Side-chain swaps in a minibinder for a DUF1285 protein

The target is a DUF1285 domain-containing protein from Leptonema illini.

Target sequence: MSLETITDIHVDERGQWWNATERLIHEGILFFFKSNLYRAADGRFFIRSEFGDRTETGWLRAVRGFPIFADRTLVEPERGVVRLVLDNGLILERRGEQLSVGDADLVWTDLLPSELHPALGERSVPVRLRPGAMSSLAAFLEEDGEHWALNLGGEKQTLAEKIPDFTSDPGR

Starting minibinder sequence: KISIIELLLLLAREFEEEMEEEEEEEEEEEEEDDDDDEERLRRRLRRLRYWYRRFQEAIEEYLEEQ

Backbone model:
Amino acid sequence: MSLETITDIHVDERGQWWNATERLIHEGILFFFKSNLYRAADGRFFIRSEFGDRTETGWLRAVRGFPIFADRTLVEPERGVVRLVLDNGLILERRGEQLSVGDADLVWTDLLPSELHPALGERSVPVRLRPGAMSSLAAFLEEDGEHWALNLGGEKQTLAEKIPDFTSDPGR
Amino acid sequence: KISIIELLLLLAREFEEEMEEEEEEEEEEEEEDDDDDEERLRRRLRRLRYWYRRFQEAIEEYLEEQ
């Protein structure tokens, strides 16, 4: 049995989750929602839940900021990679070219469809590094001309400068 | 009859008191242990898995009663 609903769940510009006007603060529900969050081909975000033969899709009303964060970075210079511990339970492995830098200490990456359930995720989900994750990364960041690069074991990996893509509910 | 997402939101409200109690216990454990980043990560992961399971069980119970 499959059911679709449009929820009042939304993510604000600071990455805070809400149900209508009520801020969602319970870490368990946030973890549950974030671990079941996907992005459709049209750019909208949804939560998929499956219990027995009951499948439900809950569309988020809006995502105006990063819905998922990396809480920790583990740098492995000898392997030329960093590992990002996400607040949705995943651990990503990234090279500097897979990270993007922006204004105001923004570093972020795409959680790829191949890293999500392949039948559900059609577009990437943006993930921002929290300040704690940035602190671990900072020791390896260098300015290289007009760009930033990670220096891992003597190898310089230039960061991308992509702009993150969110969605807004135009009907609000 | 309500959606699973609506039920999850209701359960989050019901579980808030239990979450506050668990946070107090974790703060006591952190004061007793030296700051070991790996140990803090393991504790956080255990806590999150517990809540995931707790929500799943509550939803399954509700659906069985339907």
């Amino acid at each position: 049995m499959s059911l679709e609903t449009i929820t009042d769940i939304h993510v604000d510009e600071r990455g805070q989750w809400w149900n209508a006007t009520e801020r969602l603060i319970h870490e368990g529900i946030l973890f549950f929602f974030k671990s079941n969050l996907y992005r459709a081909a049209d750019g909208r975000f949804f939560i998929r839940s499956e219990f027995g033969d009951r499948t439900e899709t809950g569309w988020l009303r809006a995502v105006r900021g990063f819905p998922i964060f990396a809480d920790r970075t583990l740098v492995e210079p000898e392997r030329g990679v960093v590992r990002l511990v996400l607040d949705n339970g995943l651990i990503l492995e990234r090279r500097g070219e897979q990270l993007s830098v922006g204004d105001a200490d923004l570093v972020w990456t795409d959680l790829l469809p191949s890293e999500l359930h392949p039948a559900l995720g059609e577009r990437s989900v943006p993930v921002r590094l929290r300040p704690g994750a940035m602190s671990s990364l900072a020791a390896f960041l260098e300015e290289d001309g007009e760009h930033w690069a990670l220096n891992l074991g003597g190898e310089k990996q230039t960061l991308a400068e992509k702009i993150p893509d969110f969605t807004s509910d135009p009907g609000r | 009859k309500i959606s699973i997402i609506e039920l999850l939101l209701l359960l989050a409200r019901e579980f808030e008191e239990e979450m506050e109690e668990e946070e107090e216990e974790e703060e006591e454990e952190e004061e007793e242990d030296d700051d070991d980043d790996e140990e803090r990560l393991r504790r956080r992961l255990r806590r999150l898995r517990y809540w995931y399971r707790r929500f799943q069980e509550a939803i399954e119970e509700y659906l069985e009663e339907q």

Every structure and effect described here is predicted, and none comes from a binding measurement.

What happens with asparagine in place of the binder's Leu48, which rests against the target's Glu27 and Phe31? Predicted affinity increases, and this design becomes the parent sequence for further swaps. Asn48 keeps only the Phe31 contact, and the binder's Arg49 now reaches that ring too. A small polar side chain probably suits a spot beside a charged glutamate better than leucine does.

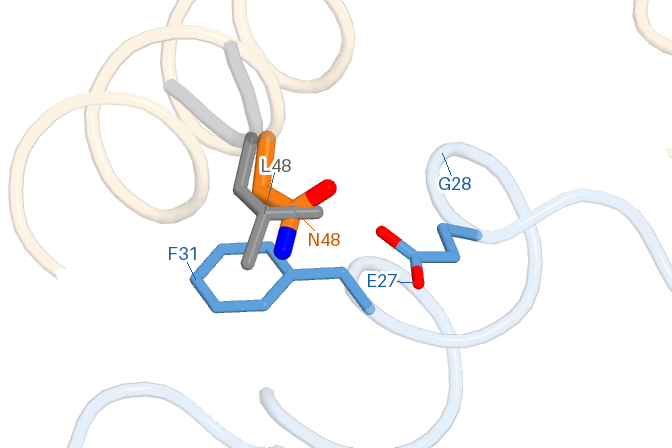
Asparagine in place of Leu48 near target Glu27, Gly28 and Phe31, with the old side chain gray, the new one orange and target residues blue. Only one of the repeated predictions is pictured each time, with dashes for its possible hydrogen bonds; a bond that most other predictions lack is treated as absent in the text.

How does lysine fare in place of Tyr52, which lies against target Phe31 and Phe32 and hydrogen-bonds to Asn36? It is strongly disfavored by the calculation. Lys52 still meets both rings, but bonds to target Ser35 instead. A flexible, charged chain is likely a poor substitute for a flat ring on this aromatic patch.

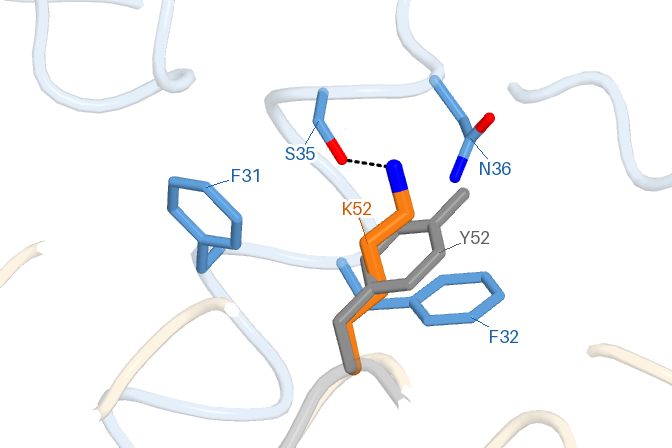
Lysine in place of Tyr52, with target Phe31, Phe32, Ser35 and Asn36.

What about aspartate in place of Glu38, which only grazes target Arg72? Predicted affinity is essentially unchanged, and the parent sequence stays. Asp38 forms a salt bridge with Arg72, but exposed charge pairs often gain little over contact with water, which may apply here.

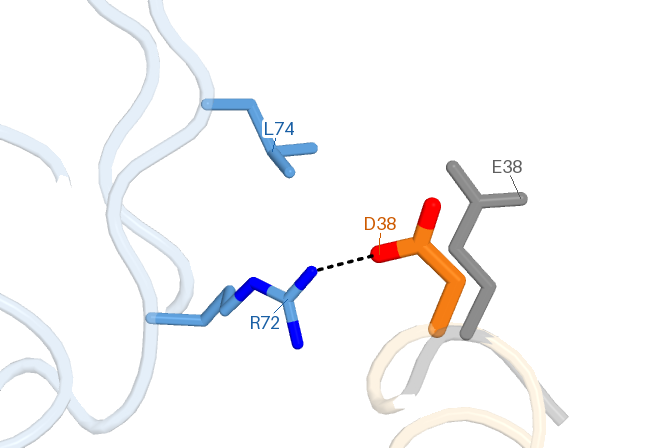
Aspartate in place of Glu38, with target Arg72 and Leu74.

What comes of combining arginine in place of Lys1, proline in place of Glu20, glutamate in place of Asp37 and leucine in place of Gln56? On the target, Lys1 sits near the like-charged Arg54, Glu20 brushes His26, Asp37 makes a backbone hydrogen bond with Arg72, and Gln56 touches Phe51. The design is a poorer predicted binder. Leu56 adds target Phe32, but Arg1 keeps the repulsion, Pro20 leaves His26 and Glu37 loses the hydrogen bond. The binder's Arg44 also loses its salt bridge to target Glu27. Proline may strain the first helix, though no swap can be blamed alone.

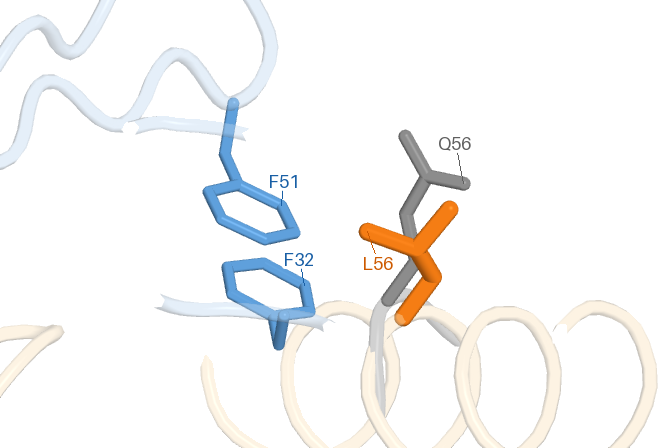
Leucine in place of Gln56, with target Phe32 and Phe51.

What follows from asparagine in place of Phe55, whose ring covers target Gly28, Ile29 and Phe32? The result is a far poorer predicted binder. The model cannot place it reliably on the target, so there are no new contacts to read. A small amide presumably cannot cover this nonpolar surface.

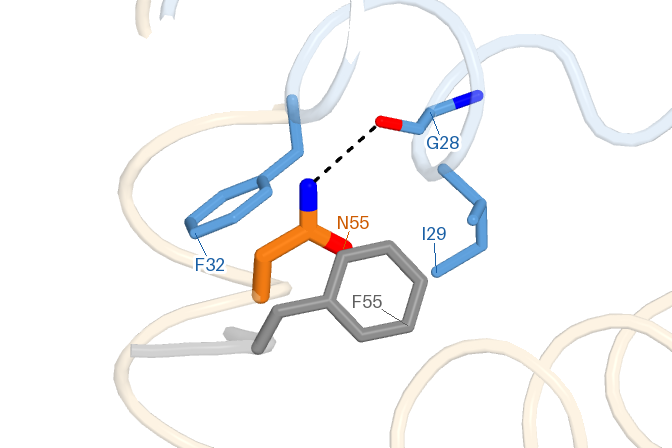
Asparagine in place of Phe55, with target Gly28, Ile29 and Phe32.

How does isoleucine do in place of Leu63, which leans on target Phe51 and Arg54? The calculation has no real preference, so leucine stays. Ile63 meets the same residues, suggesting that either branching pattern fits.

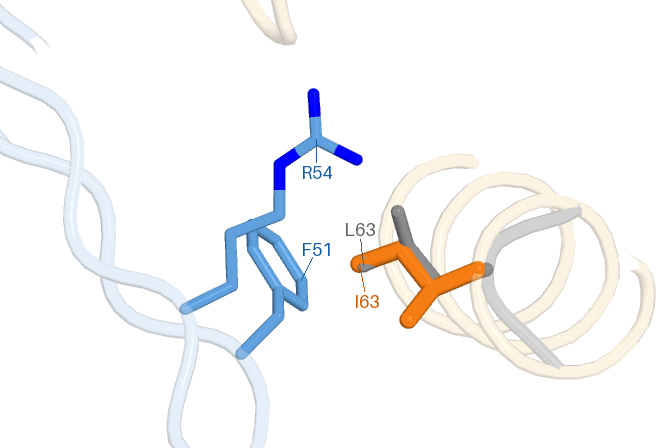
Isoleucine in place of Leu63, with target Phe51 and Arg54.

What is the effect of threonine in place of Ser3, which skims target Thr5 and Glu56? Predicted affinity holds about level, and the swap is not kept. Thr3 also brushes target Arg54, but its contacts all remain faint, probably too faint for an extra methyl group to matter.

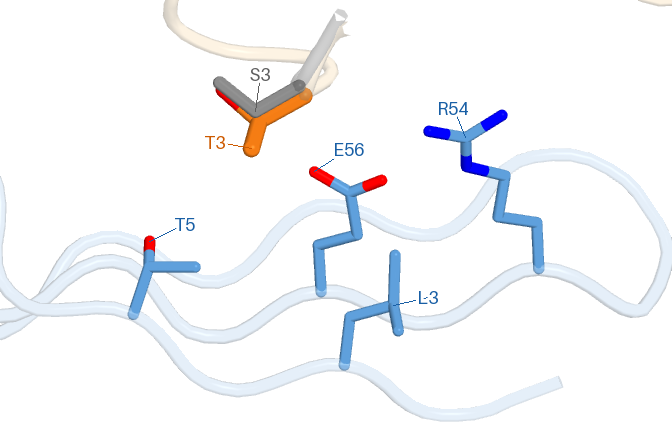
Threonine in place of Ser3, with target Leu3, Thr5, Arg54 and Glu56.

And methionine in place of Leu8, which nestles among target Ile29, Phe32 and Phe33? Predicted affinity decreases. Met8 keeps those partners and reaches target Phe51, while the binder's Arg49 loses target Phe31. Compact leucine may fit this hollow more snugly than a longer, more flexible chain.

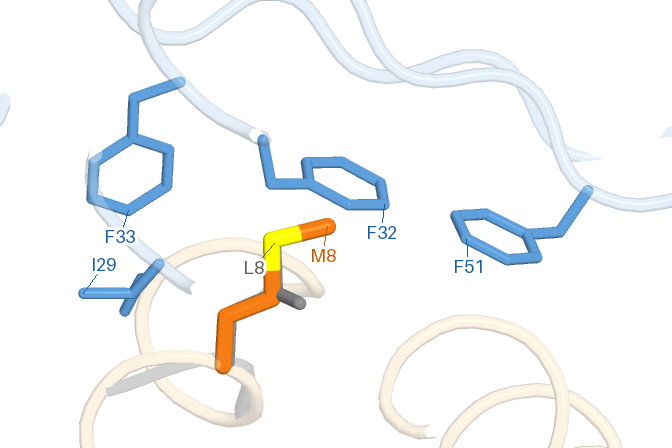
Methionine in place of Leu8, with target Ile29, Phe32, Phe33 and Phe51.

What does tyrosine do in place of Met19, which lies against target His26? The swap is computed to be unfavorable. Tyr19 keeps His26 and adds target Glu27, hydrogen-bonding to its backbone. However, the binder's Glu16 loses His26 as its Trp51 and Phe55 come into contact with that residue, and Arg49 leaves target Phe31. The bulky ring seems to disturb more than its new bond repays.

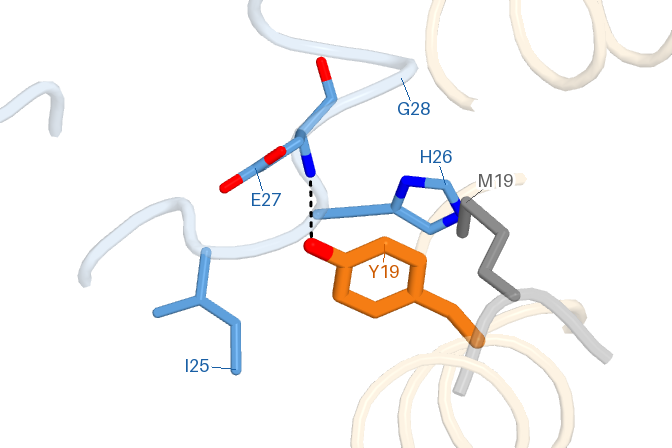
Tyrosine in place of Met19, with target Ile25, His26, Glu27 and Gly28.

What happens with threonine in place of Glu20, which has only a glancing contact with target His26? This design is disfavored by the calculation. Thr20 makes no lasting contact, and the binder's Glu16, Trp51 and Phe55 change partners around His26 much as they do with Tyr19. Glutamate may help position the histidine, and threonine is also less suited to a helix.

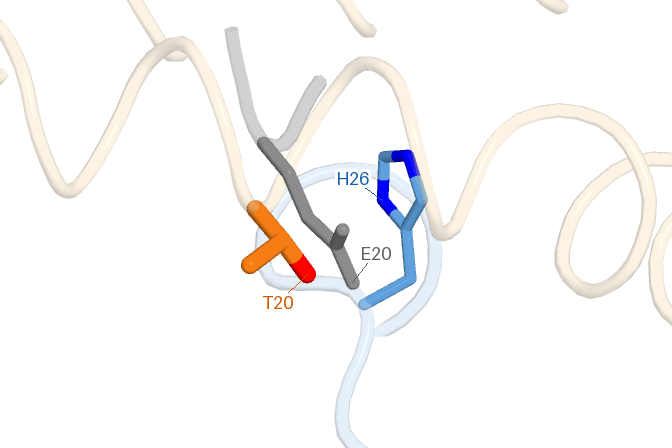
Threonine in place of Glu20, with target His26.

How does tryptophan fare in place of Asn48, which touches target Phe31? Predicted affinity decreases sharply. Trp48 keeps Phe31, hydrogen-bonds to target Glu27 and reaches Asp87, but the binder loses the Arg44 salt bridge to Glu27, along with Arg49 against target Phe31 and Glu60 against target Phe51. Since asparagine outperforms both leucine and tryptophan, this site appears to prefer something small and polar.

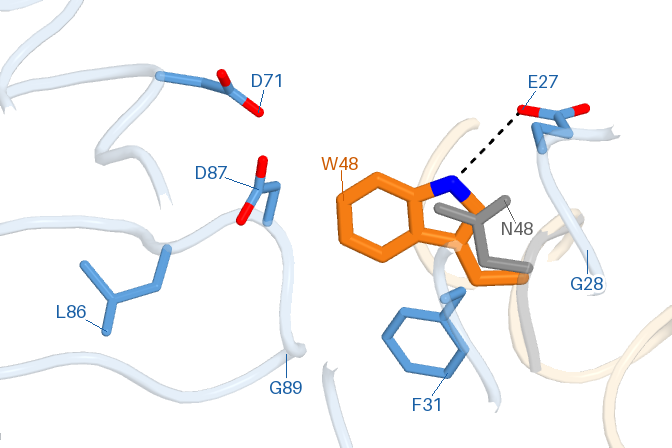
Tryptophan in place of Asn48, with target residues including Glu27, Phe31 and Asp87.

What results from lysine in place of Ser3, histidine in place of Leu9, phenylalanine in place of Tyr52 and alanine in place of Glu60? On the target, Ser3 skims Thr5 and Glu56, Leu9 fits against Asn19, Leu24 and Phe33, Tyr52 joins Phe31, Phe32 and Asn36, and Glu60 touches Phe51. The combination is computed to be very unfavorable, and no dependable bound arrangement emerges. Making position 9 polar and removing the tyrosine hydroxyl are plausible causes, but neither is tested alone.

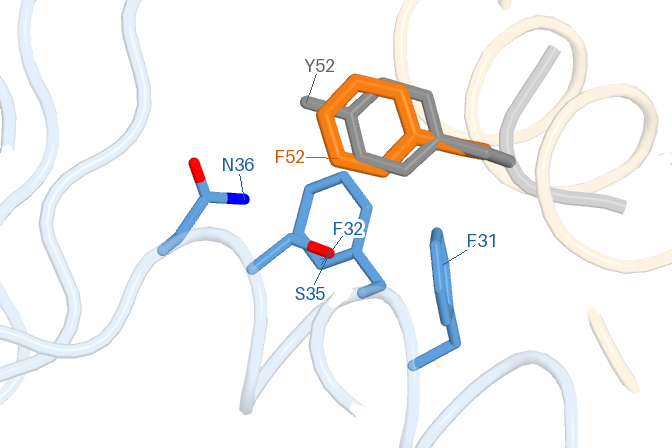
Phenylalanine in place of Tyr52, with target Phe31, Phe32, Ser35 and Asn36.

What about isoleucine in place of Phe55, the ring over target Gly28, Ile29 and Phe32? The design is a much poorer predicted binder. Ile55 keeps Ile29 and Phe32 but misses Gly28, and contacts change along the binder's first helix, where Ala12 loses Ile29. Taken with the asparagine result, this suggests that the site needs a broad, flat ring and that hydrophobicity alone is insufficient.

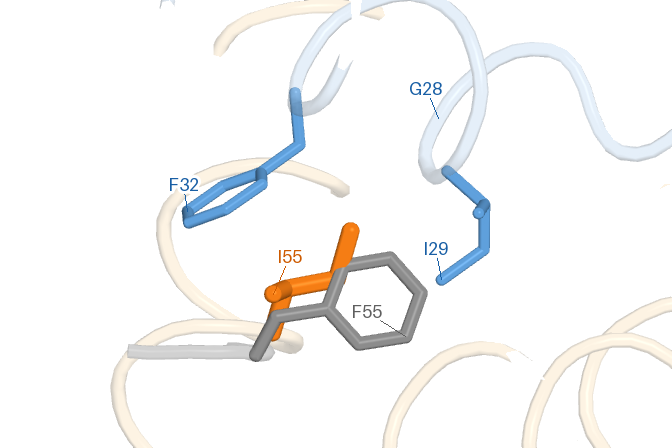
Isoleucine in place of Phe55, with target Gly28, Ile29 and Phe32.

What comes of lysine in place of Ala12, alanine in place of Leu41, leucine in place of Glu60 and lysine in place of Leu63? On the target, Ala12 meets Ile29, Leu41 meets Arg72 and Val85, and Glu60 and Leu63 both meet Phe51, with Leu63 also reaching Arg54. Predicted affinity decreases greatly, and the binder settles in a different position. Lys12 gains a salt bridge to target Glu22, but Ala41 and Leu60 lose touch with the target and Lys63 keeps only Phe51. The binder's Leu8 and Leu9 also lose target Phe33 and Leu24, respectively. Crowding at position 12 may contribute, though the swaps cannot be separated.

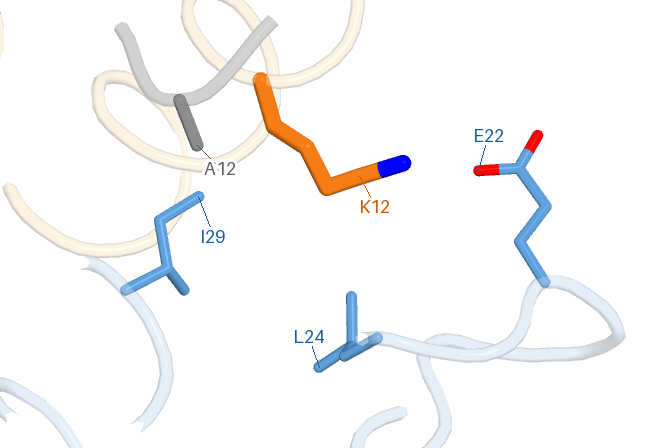
Lysine in place of Ala12, with target Glu22, Leu24 and Ile29.

What follows from aspartate in place of Glu38, glutamate in place of Gln56, isoleucine in place of Leu63 and serine in place of Glu65? Glu38 grazes target Arg72, Gln56 touches target Phe51, Leu63 leans on target Phe51 and Arg54, and Glu65 has no consistent partner. This is a better predicted binder, and it becomes the parent sequence with all four swaps. Asp38 forms its salt bridge to Arg72, the binder's Glu56 and Ile63 keep their predecessors' contacts, Ser65 stays free, and Trp51 regains target Gly28. Asp38 and Ile63 are each neutral alone, so the gain may come from the other swaps or from the combination. The contacts do not settle which.

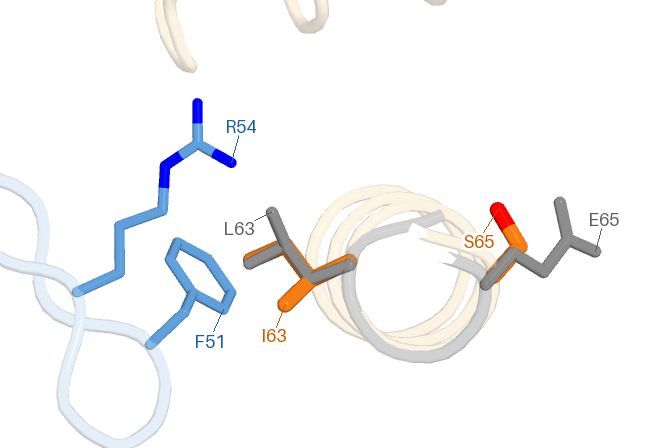
Isoleucine in place of Leu63 and serine in place of Glu65, with target Phe51 and Arg54.

What is the effect of lysine in place of Met19, serine in place of Glu23, tyrosine in place of Asp38 and histidine in place of Tyr52? On the target, Met19 touches His26, Glu23 brushes His26 and Glu27, Asp38 pairs with Arg72, and Tyr52 contacts Phe31, Phe32, Ser35 and Asn36. The set is heavily disfavored by the calculation. Lys19 adds Glu27, but Ser23 and Tyr38 make no stable contact, and His52 keeps only the phenylalanines. The binder's Ile4 and Ile5 also lose some of their hold on the target's strands. Losing the Asn36 hydrogen bond may matter, as with Lys52, but it is not isolated here.

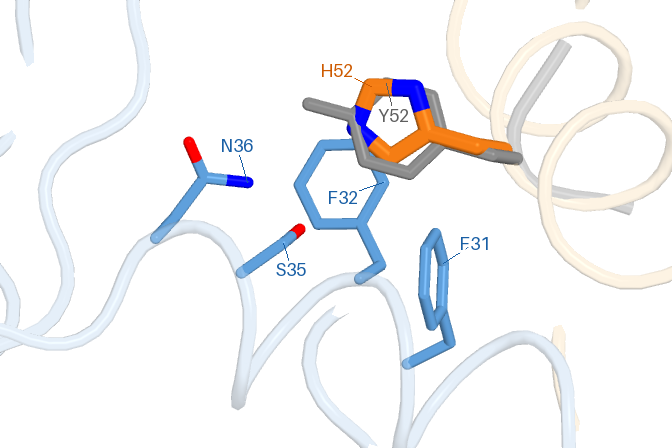
Histidine in place of Tyr52, with target Phe31, Phe32, Ser35 and Asn36.

How does phenylalanine do in place of Met19, the neighbor of target His26? Predicted affinity decreases. Phe19 touches His26 and target Glu27, but the binder's Glu16 and Glu20 both lose His26 while Trp51 and Phe55 pick it up. The resemblance to Tyr19 points to the ring, rather than the hydroxyl, as the likely problem.

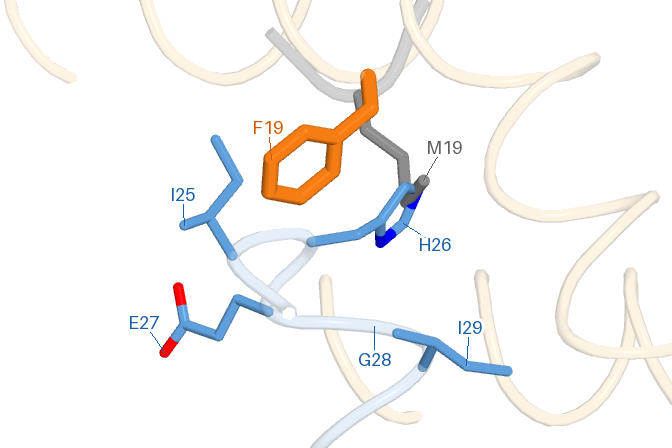
Phenylalanine in place of Met19, with target residues including His26 and Glu27.

What happens with aspartate in place of Ser3, asparagine in place of Ala12, phenylalanine in place of Tyr52 and arginine in place of Phe55? On the target, Ser3 skims Arg54 and Glu56, Ala12 meets Ile29, Tyr52 spans Phe31, Phe32, Ser35 and Asn36, and Phe55 covers Ile29 and Phe32. The design is computed to be highly unfavorable, and the binder moves on the target. Asp3 bonds to target Thr5 but sits near the like-charged Glu56. Asn12 bonds to the target backbone at Arg23, Ile25 and His26, and Arg55 to that of Gly28, while Phe52 loses contact altogether. The new hydrogen bonds apparently cannot replace the lost aromatic packing, though the blame cannot be assigned to one swap.

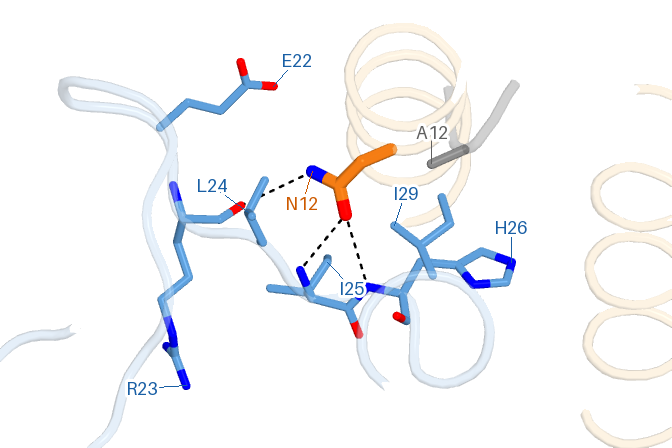
Asparagine in place of Ala12, with target residues including Arg23, Ile25, His26 and Ile29.

The best design overall carries Asp38, Asn48, Glu56, Ile63 and Ser65. It is a better predicted binder than the starting sequence, and its interface is modelled with confidence.

Final sequence: KISIIELLLLLAREFEEEMEEEEEEEEEEEEEDDDDDDERLRRRLRRNRYWYRRFEEAIEEYIESQ

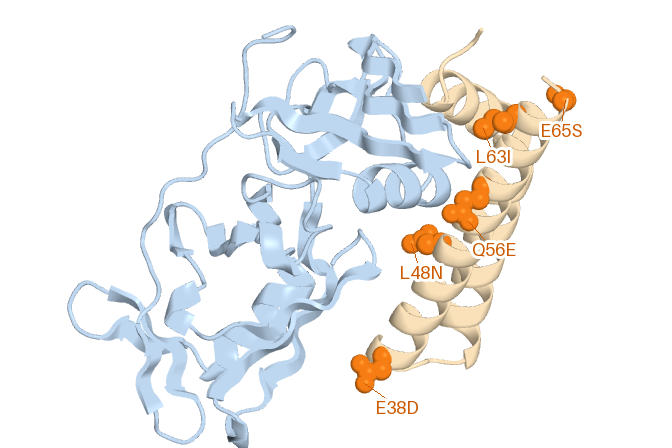
The whole final complex, with the target pale blue, the binder pale orange and side chains that differ from the start as orange spheres.

The predictions favor a binder that covers the target's Ile29, Phe31, Phe32 and Phe33 with well-fitted hydrophobic side chains. That means phenylalanine at binder position 55, tyrosine at 52 with its hydrogen bond to target Asn36, and leucine at 8. The binder's Ile4, Ile5, Leu9 and Ala12 extend this surface, though none is tested alone, and either leucine or isoleucine serves at 63, against target Phe51.

Around this core, the predictions favor a small polar residue at binder position 48, and methionine at 19 with glutamate at 20 beside target His26. The best design also pairs its Arg13 with target Glu22, Arg44 with target Glu27 and Asp71, Arg47 with Glu27, and Asp38 with target Arg72. The calculations argue against replacing the aromatic residues at 52 and 55, putting large rings at 19 or 48, and adding hydrogen bonds or salt bridges at the expense of the existing packing.